Designing an antibody Fv against ribosomal protein uL18

The target was uL18, a protein of the large ribosomal subunit. Its binding site lay across a set of strands and the loops and helices around them, where exposed tyrosines sat among polar and charged side chains.

Target sequence: MAAKRLTGRLRRKRRVRQKVQGTEGRPRLTVYRSLNHIYAQVINDRTGQTLAAASTLSKELQGKLKATGNSGAAQAVGELVAQKALERGIKKVVFDRNGFLYHGRIKKLAEAARQKGLEF

Starting Fv: VH: EVQLVQSGAEVKKPGASVKVSCKASGYTFTDHNMHWVRQAPGQGLEWIGGIIPADGRTFYRRKFQGRVTMTADTSTSTVYMELSSLRSEDTAVYYCARTGDKSPFSLAYWGQGTLVTVSS VL: DVQVTQSPSSLSASVGDRVTITCRSSQSFDPDFAPFLISWYLHKPGKAPQLLIYEASKRASGVPDRFSGSGSGTDFTLTISSLQPEDFATYYCQQFNNNRITFGQGTKVEIK

Backbone model:
């Protein structure tokens, strides 16, 4: 069977079906976004254990954010989740954006986490 | 306004399959995950699985793994749940439910429910 | 295998009573993140479930002030400060973890 170019929709579906799976040595940094908040967890997919977590609702960020739905808040969450992961000896992660496009708040979170020292 | 409109009631024989649809409107379909929850007579709420419409990934309760398939059609903003090898204990009201605007971890919007009856 | 256990399974109460329902998760994870993952629902026969509380303590839109939630770690509570006739229903806690959902077995609140 000739492996011809798939349509845009089929190609997008195939890319998505590729597993974004963390391992014991490289946990998964997974992010969720709502209207006014952004959430991040570092998860060991083998055990289901959350190893680090941060969000715009985190106690460490209360009183430090003017608003929770902007890029500045996403940057703060990225820094915080990375700090927590590094404190537990986690440097390498697999990034899972949970179907959100890599731009805006998702991108800002990821860039901040990388700048703080996470590798992905 | 967010609306989830499900397909109508079904009567099936043991061993058959059923496919329930949930048409979403009033929001950007790929921005929120969709879940399926059922309630059999005299029983509590039971999560069946969920789907990320943006990338097609699915997550199934272990009990249903191998019998359930969930799909999303972004062109019609519709999710589907197909349950195969039906048994009498699969008789239940089946709900689709969308995650909330304020929290991606809660189910804020629910379809009207679809009664599936499995009987000889 | 995340387990969520509610207590009690049922209770009888009168209009005006204070009702407390508890939810315990078997999940071992970051306790500062745990409250974000907990929601409470009201369910009456013939109707779709209704979200009451999200993130352990925040009321959903249109939910009366008599409903409140609290808790941290593995233990969470739903409180109805003054039970009304429309509050006789079954209540469910729900935990989210890694795109998966677990419901408690439910607590049926019946009229005494």
């Amino acid at each position: 069977m000739a492996a011809k170019r798939l349509t845009g929709r089929l190609r997008r579906k195939r890319r998505v079906r590729q597993k974004v799976q963390g391992t014991e040595g490289r946990p998964r940094l997974t992010v969720y976004r709502s209207l006014n908040h952004i959430y991040a967890q570092v998860i060991n997919d083998r055990t289901g254990q959350t190893l680090a977590a941060a969000s715009t609702l985190s106690k460490e960020l209360q009183g430090k954010l003017k608003a929770t739905g902007n890029s500045g808040a996403a940057q703060a969450v990225g820094e915080l989740v990375a700090q927590k992961a590094l404190e537990r000896g986690i440097k390498k992660v697999v990034f899972d954006r949970n179907g959100f496009l890599y731009h805006g708040r998702i991108k800002k979170l990821a860039e901040a986490a990388r700048q703080k020292g996470l590798e992905f | 306004e967010v609306q989830l409109v499900q397909s109508g009631a079904e009567v099936k024989k043991p061993g058959a399959s059923v496919k329930v649809s949930c048409k979403a409107s009033g929001y950007t379909f790929t921005d929120h995950n969709m879940h399926w929850v059922r309630q059999a007579p005299g029983q509590g709420l039971e999560w069946i699985g969920g789907i990320i419409p943006a990338d097609g990934r699915t997550f199934y309760r272990r009990k249903f793994q191998g019998r359930v398939t969930m799909t999303a059609d972004t062109s019609t903003s519709t999710v589907y749940m197909e349950l195969s090898s039906l048994r009498s204990e699969d008789t239940a009201v089946y709900y689709c439910a969308r995650t909330g605007d304020k929290s991606p971890f809660s189910l804020a919007y629910w379809g009207q429910g679809t009664l599936v009856t499995v009987s000889s | 295998d995340v387990q969520v256990t509610q207590s009690p399974s049922s209770l009888s109460a009168s209009v005006g009573d204070r009702v407390t329902i508890t939810c315990r998760s078997s999940q071992s994870f970051d306790p500062d993140f745990a409250p974000f993952l907990i929601s409470w629902y009201l369910h009456k026969p013939g109707k779709a479930p209704q979200l009451l509380i999200y993130e352990a303590s925040k009321r959903a839109s249109g939910v009366p002030d008599r409903f409140s939630g609290s808790g941290s770690g593995t233990d969470f509570t739903l409180t109805i400060s003054s039970l009304q006739p429309e509050d006789f229903a079954t209540y469910y806690c729900q935990q989210f973890n890694n795109n998966r959902i677990t419901f408690g077995q439910g607590t049926k609140v019946e009229i005494k």

Binder residues carry the prefix H: or L: for the heavy or light chain, target residues have no prefix, and numbering is sequential along each chain. Every structure and binding outcome described here was computed rather than measured.

Trial 1. With H:D55S/L:E55R/L:F96V, predicted binding fell far below that of the starting design. Originally, H:D55 in CDR-H2 rested against V16, L:E55 in CDR-L2 hydrogen-bonded to Y39, and L:F96 in CDR-L3 lay against Y32. The variant could not be placed reliably on the target. Disturbing the partners of both tyrosines may have been costly, but no single replacement could be blamed.

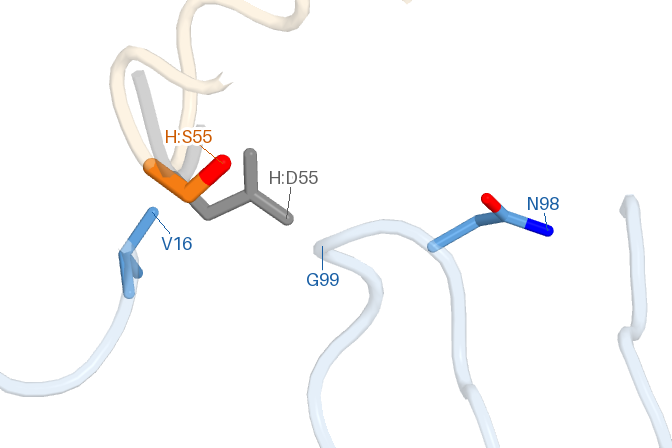
H:D55S near V16, N98 and G99, with the variant laid onto the earlier pose, the old side chain gray, the new one orange and target residues blue. These views use one predicted model apiece and draw its polar contacts as dashes; the discussion ignores those that don't recur across predictions.

Trial 2. The L:N99H mutant looked like a step backward in the predictions. In CDR-L3, the asparagine had hydrogen-bonded to target N98. Histidine kept that partner, added hydrogen bonds to R28 and D96, and leaned on Y32, while the heavy chain gained contacts with V20 and S34. These contacts did not explain the loss: a busier interface need not be a better one.

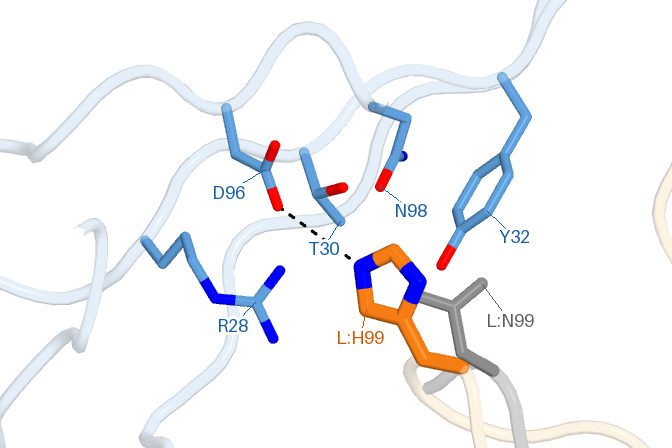
L:N99H with R28, Y32, D96 and N98 of the target.

Trial 3. When H:D101E was assessed, the binder was predicted to perform about like the running best, and the replacement was not kept. Both versions of this CDR-H3 residue made a backbone-to-backbone hydrogen bond with L35. That bond did not involve the side chain, which probably explained why a longer acid mattered little.

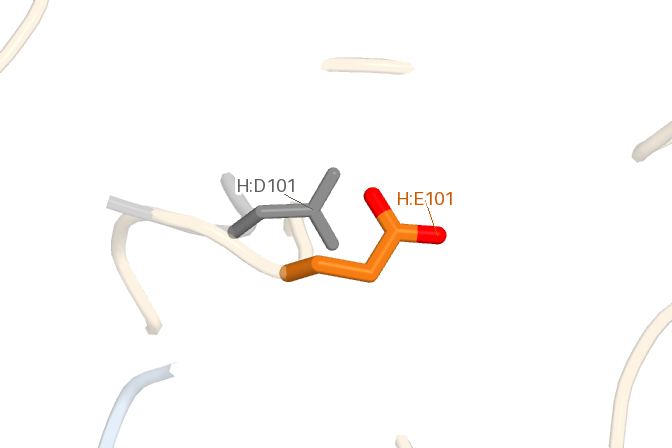
H:D101E, with no target residue near enough to be drawn.

Trial 4. The H:D31V/L:F36A/L:N97K variant was predicted to lose much of its affinity. L:F36 in CDR-L1 had rested on L57, whereas H:D31 in CDR-H1 only grazed R33 and F100, and L:N97 in CDR-L3 only grazed G48 and T50. No dependable complex emerged, and the loss of the ring could not be separated from the two changes in charge.

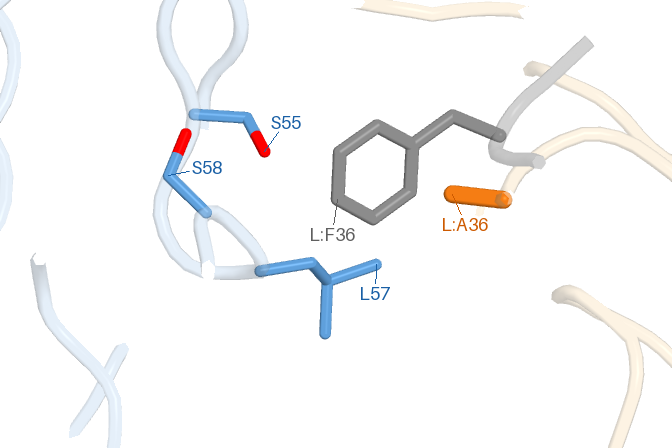
L:F36A beside S55, L57 and S58.

Trial 5. Carrying L:N97H, the binder improved in predicted binding and became the running best. Where asparagine had merely brushed G48 and T50, histidine hydrogen-bonded to the backbone of G48, and L:F33 also gained contact with A54. The ring probably carried a polar group just far enough to reach the target's main chain.

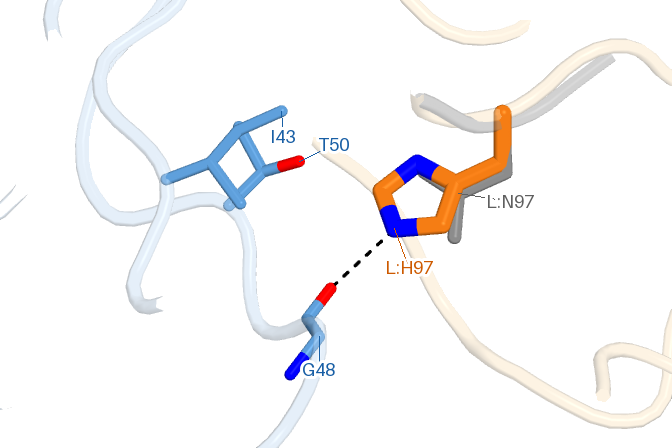
L:N97H with I43, G48 and T50.

Trial 6. With H:D55Y/H:F105N/L:N99F, binding was expected to be severely compromised. H:F105 in CDR-H3 had lain against Y32 and Y39, L:N99 had hydrogen-bonded to Y32 and N98, and H:D55 had sat at the fringe near K13, V16 and G99. The variant had no trustworthy placement. Giving up both aromatic packing and side-chain hydrogen bonding around Y32 was a plausible cause.

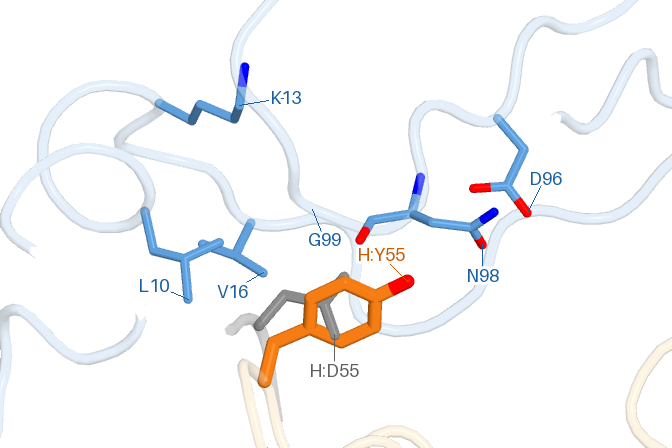
H:D55Y with K13, V16, D96 and G99.

Trial 7. The L:F33M/L:F36G/L:K58N mutant looked like an improvement in the predictions, and all three replacements were carried forward. In CDR-L1, L:F33 had spanned Y39, Q41 and A53 to S55, while methionine kept only Y39 and Q41. L:F36 had pressed on Y39, S55 and L57, which glycine largely released. In CDR-L2, L:N58 gave up the lysine's faint contact with H37 and L57. The binder shifted: H:K102 took over the backbone bond to L35 from H:D101, H:P104 left Y32 and met R33, and H:I52 left N98. A less bulky CDR-L1 may have allowed a better seating, though no replacement was tested alone.

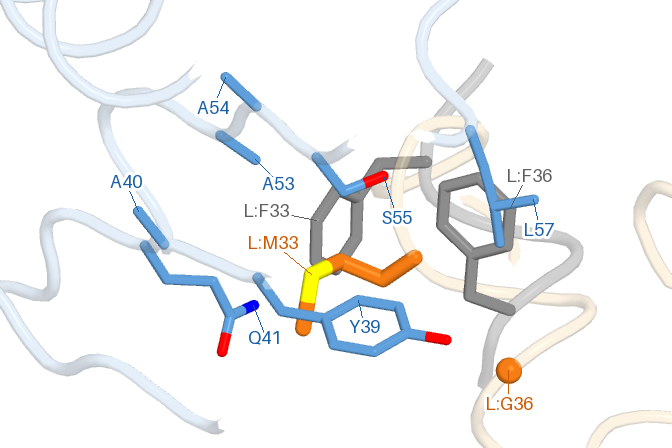
L:F33M/L:F36G with Y39, Q41, A53, S55 and L57.

Trial 8. On assessment of L:M33F/L:G36D/L:H97N, the binder was predicted to underperform the running best. The restored phenylalanine added Y32 and A53 to the methionine's contacts, L:N97 hydrogen-bonded to Q41 where histidine now only skimmed it, and L:D36, like the glycine, hardly reached L57. H:P104 lost contact with F100. That loss, or a charge placed beside a leucine, may have outweighed the gains.

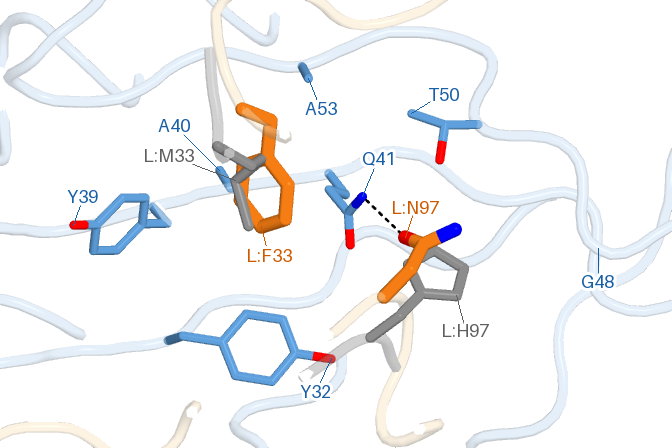
L:M33F/L:H97N with Y32, Y39, Q41, T50 and A53.

Trial 9. The H:F105V variant was predicted to suffer a large loss of affinity. Phenylalanine had engaged both Y32 and Y39, but valine scarcely reached Y32, and the binder moved. Because this replacement stood alone, it showed that being hydrophobic was not enough here. The paired tyrosines appeared to need the reach and broad face of a ring.

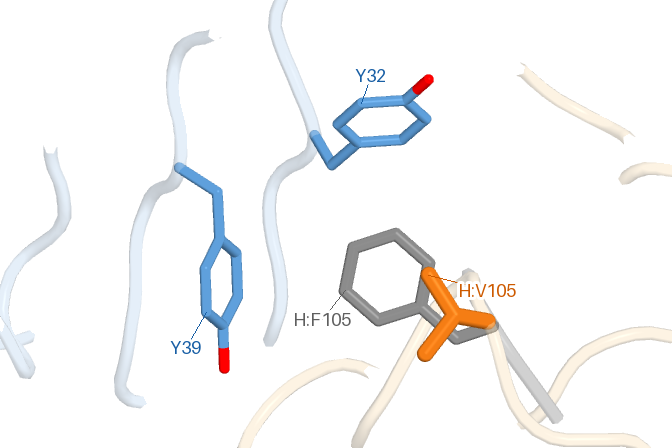
H:F105V with Y32 and Y39.

Trial 10. Carrying L:D32M, the binder was impaired in modelled binding. This CDR-L1 aspartate had made a backbone hydrogen bond with S55, a hydrogen bond to S58 and a salt bridge with K84, although it sat near the like-charged E60. Methionine simply lay against S58 and K59. The polar bonds were apparently worth more than relief from that repulsion, even with a new backbone bond between L:N99 and Y32.

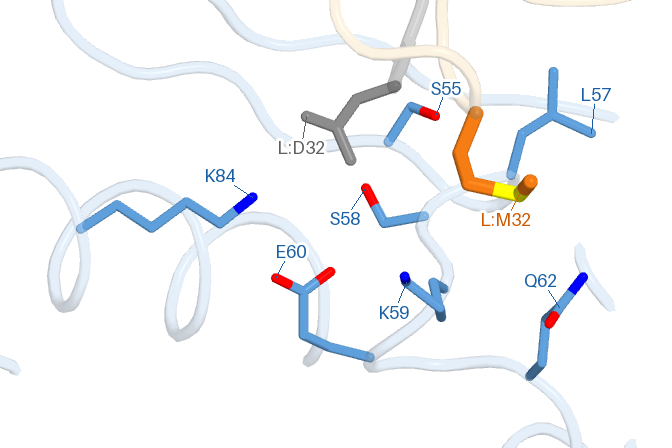
L:D32M with S55, S58, K59, E60 and K84.

Trial 11. With H:I52L/H:R57L/L:F96V, binding was expected to be far weaker. In CDR-H2, H:I52 had lightly touched N98 and G99, and H:R57 had formed a salt bridge with D96. L:F96 had rested on Y32. The variant could not be positioned with confidence. Losing the salt bridge or the ring seemed likelier to matter than exchanging isoleucine for leucine, but the effects were not separated.

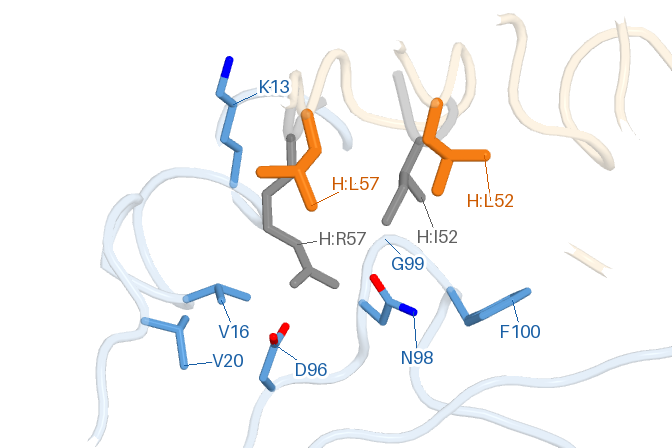
H:R57L/H:I52L with V20, D96, N98 and G99.

Trial 12. The H:R57H mutant looked like a setback in the predictions. Arginine had paired with D96 despite the nearby positive charge of R28. Histidine instead lay against Q18 and K19 and hydrogen-bonded to their backbone, while H:I52 and L:N99 picked up contacts. Shorter and mostly neutral, histidine probably could not make up for the salt bridge.

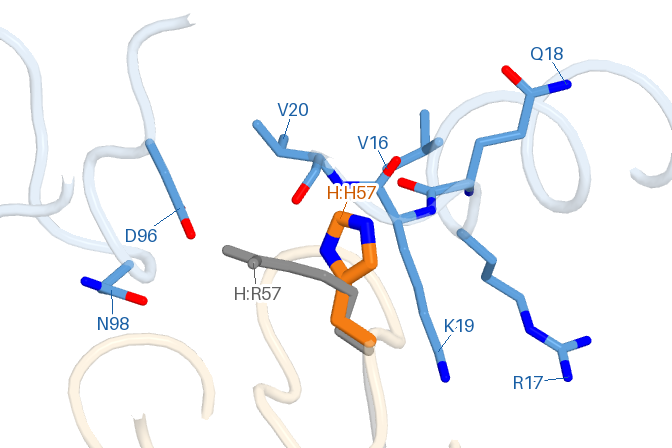
H:R57H with Q18, K19, V20 and D96.

Trial 13. When L:F29R/L:F96R/L:N99Y was assessed, predicted binding fell far short of the running best. L:R29 in CDR-L1 lost the phenylalanine's slight contact with T50, and L:R96 retained little hold on Y32. L:Y99 engaged R28 in place of the asparagine's bonds to Y32 and N98. Although H:P104 regained Y32, the light chain's looser grip on it, or added positive charge facing an arginine-rich target, may have dominated.

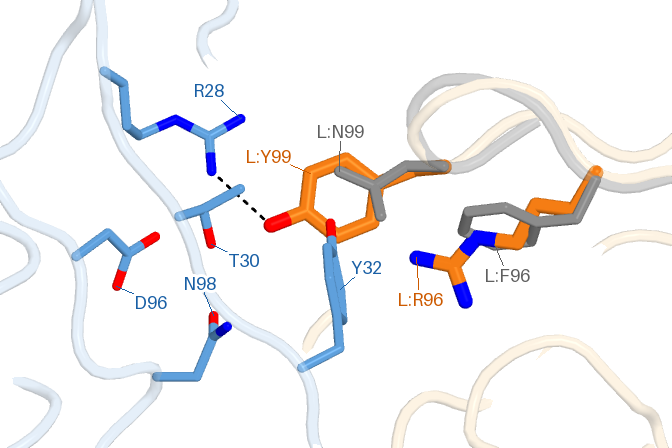
L:N99Y/L:F96R with R28, Y32, D96 and N98, the old binder laid onto the new pose.

Trial 14. The L:A34V variant was predicted to gain affinity and became the running best. Neither residue at this CDR-L1 position made steady contact with the target. The binder shifted, however, so that L:D32 traded its K84 salt bridge for packing and a hydrogen bond to the backbone of K59, and L:M33 reached S55. The effect was presumably indirect, with the branched valine influencing the loop's shape.

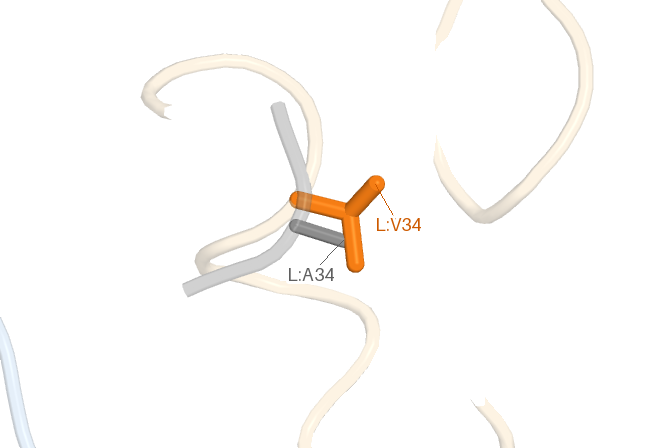
L:A34V, with no target residue close enough to appear.

Trial 15. Carrying H:D55E/H:P104N/L:E55R, the binder was greatly impaired in predicted binding. Where H:D55 had only brushed R17 and G99, glutamate bonded to the G99 backbone but approached the like-charged D96. H:P104 had nestled against R33, S34 and F100; asparagine contacted Y32, S34 and the R33 backbone but left F100. L:R55 lost the glutamate's hydrogen bond to S34 and only grazed H37 and Y39. The binder moved, returning the L35 bond to H:D101 and drawing L:M33 off S55. Any of the three replacements could have contributed.

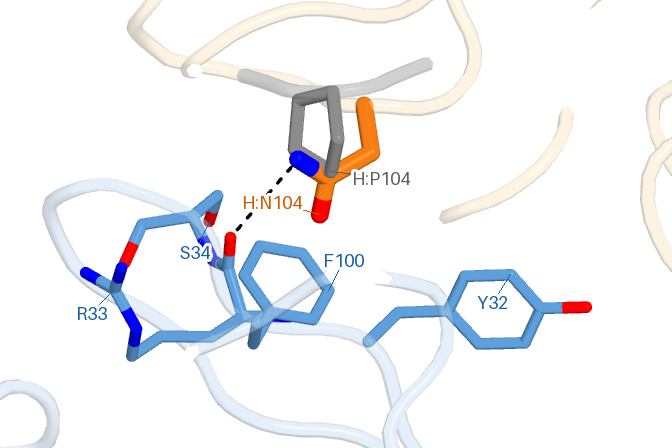
H:P104N with Y32, R33, S34 and F100.

Trial 16. With H:G56N/H:F105D/L:H97F, binding was expected to be badly compromised. H:G56 in CDR-H2 had made no lasting contact, L:H97 had skimmed Q41 and T50, and H:F105 had covered Y32 and Y39. No reliable complex was obtained. Given the result with H:F105V, replacing that ring with a small acid was the leading suspect.

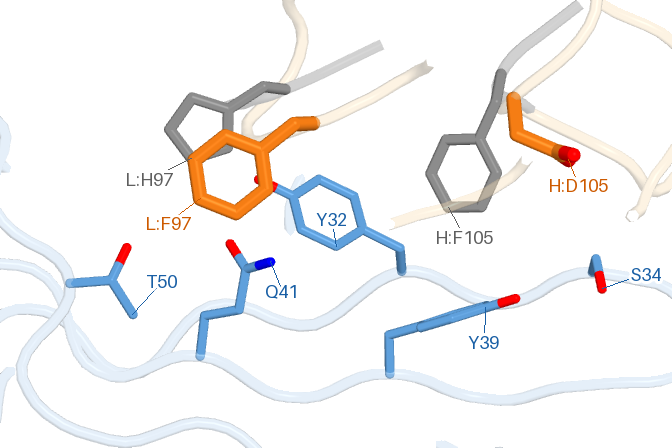
L:H97F/H:F105D with Y32, Y39, Q41 and T50.

The best design overall came from trial 14. It carried L:F33M/L:A34V/L:F36G/L:K58N/L:N97H with an unchanged heavy chain, and was predicted to bind far better than the start, through a confidently modelled interface.

Final Fv: VH: EVQLVQSGAEVKKPGASVKVSCKASGYTFTDHNMHWVRQAPGQGLEWIGGIIPADGRTFYRRKFQGRVTMTADTSTSTVYMELSSLRSEDTAVYYCARTGDKSPFSLAYWGQGTLVTVSS VL: DVQVTQSPSSLSASVGDRVTITCRSSQSFDPDMVPGLISWYLHKPGKAPQLLIYEASNRASGVPDRFSGSGSGTDFTLTISSLQPEDFATYYCQQFHNNRITFGQGTKVEIK

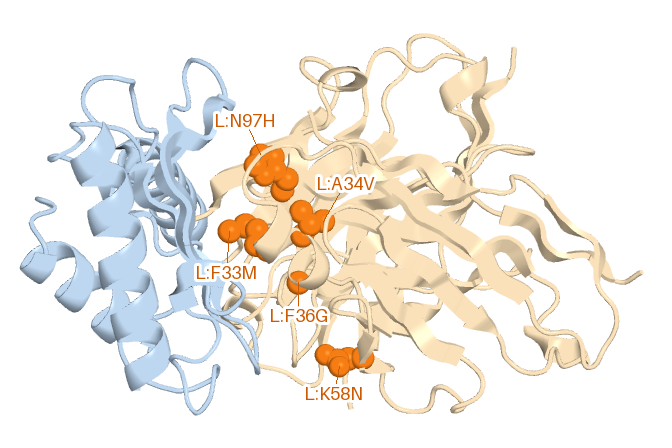
The whole final complex, with the target pale blue, the binder pale orange and side chains that differ from the start as orange spheres.

The predictions favored an aromatic center against Y32 and Y39. The clearest requirement was the ring of H:F105. L:F96 also lay on Y32, though it was only ever replaced along with other residues. Around this center they favored specific polar partners: arginine at H:57 for D96, aspartate at L:32 for the S58 and K59 region, and a compact asparagine at L:99 for Y32 and N98. H:P104, L:E55 and the backbone of H:K102 held the stretch from R33 to L35, although their separate contributions were not established.

In CDR-L1, the predictions favored the slimmer pairing of methionine at L:33 and glycine at L:36, introduced together with L:K58N, and a valine at L:34 that made no steady contact itself. At the rim, they preferred histidine to asparagine at L:97. They argued against shrinking the central rings or making them polar, against giving up the charges at H:57 and L:32, and against judging a replacement simply by the contacts it added.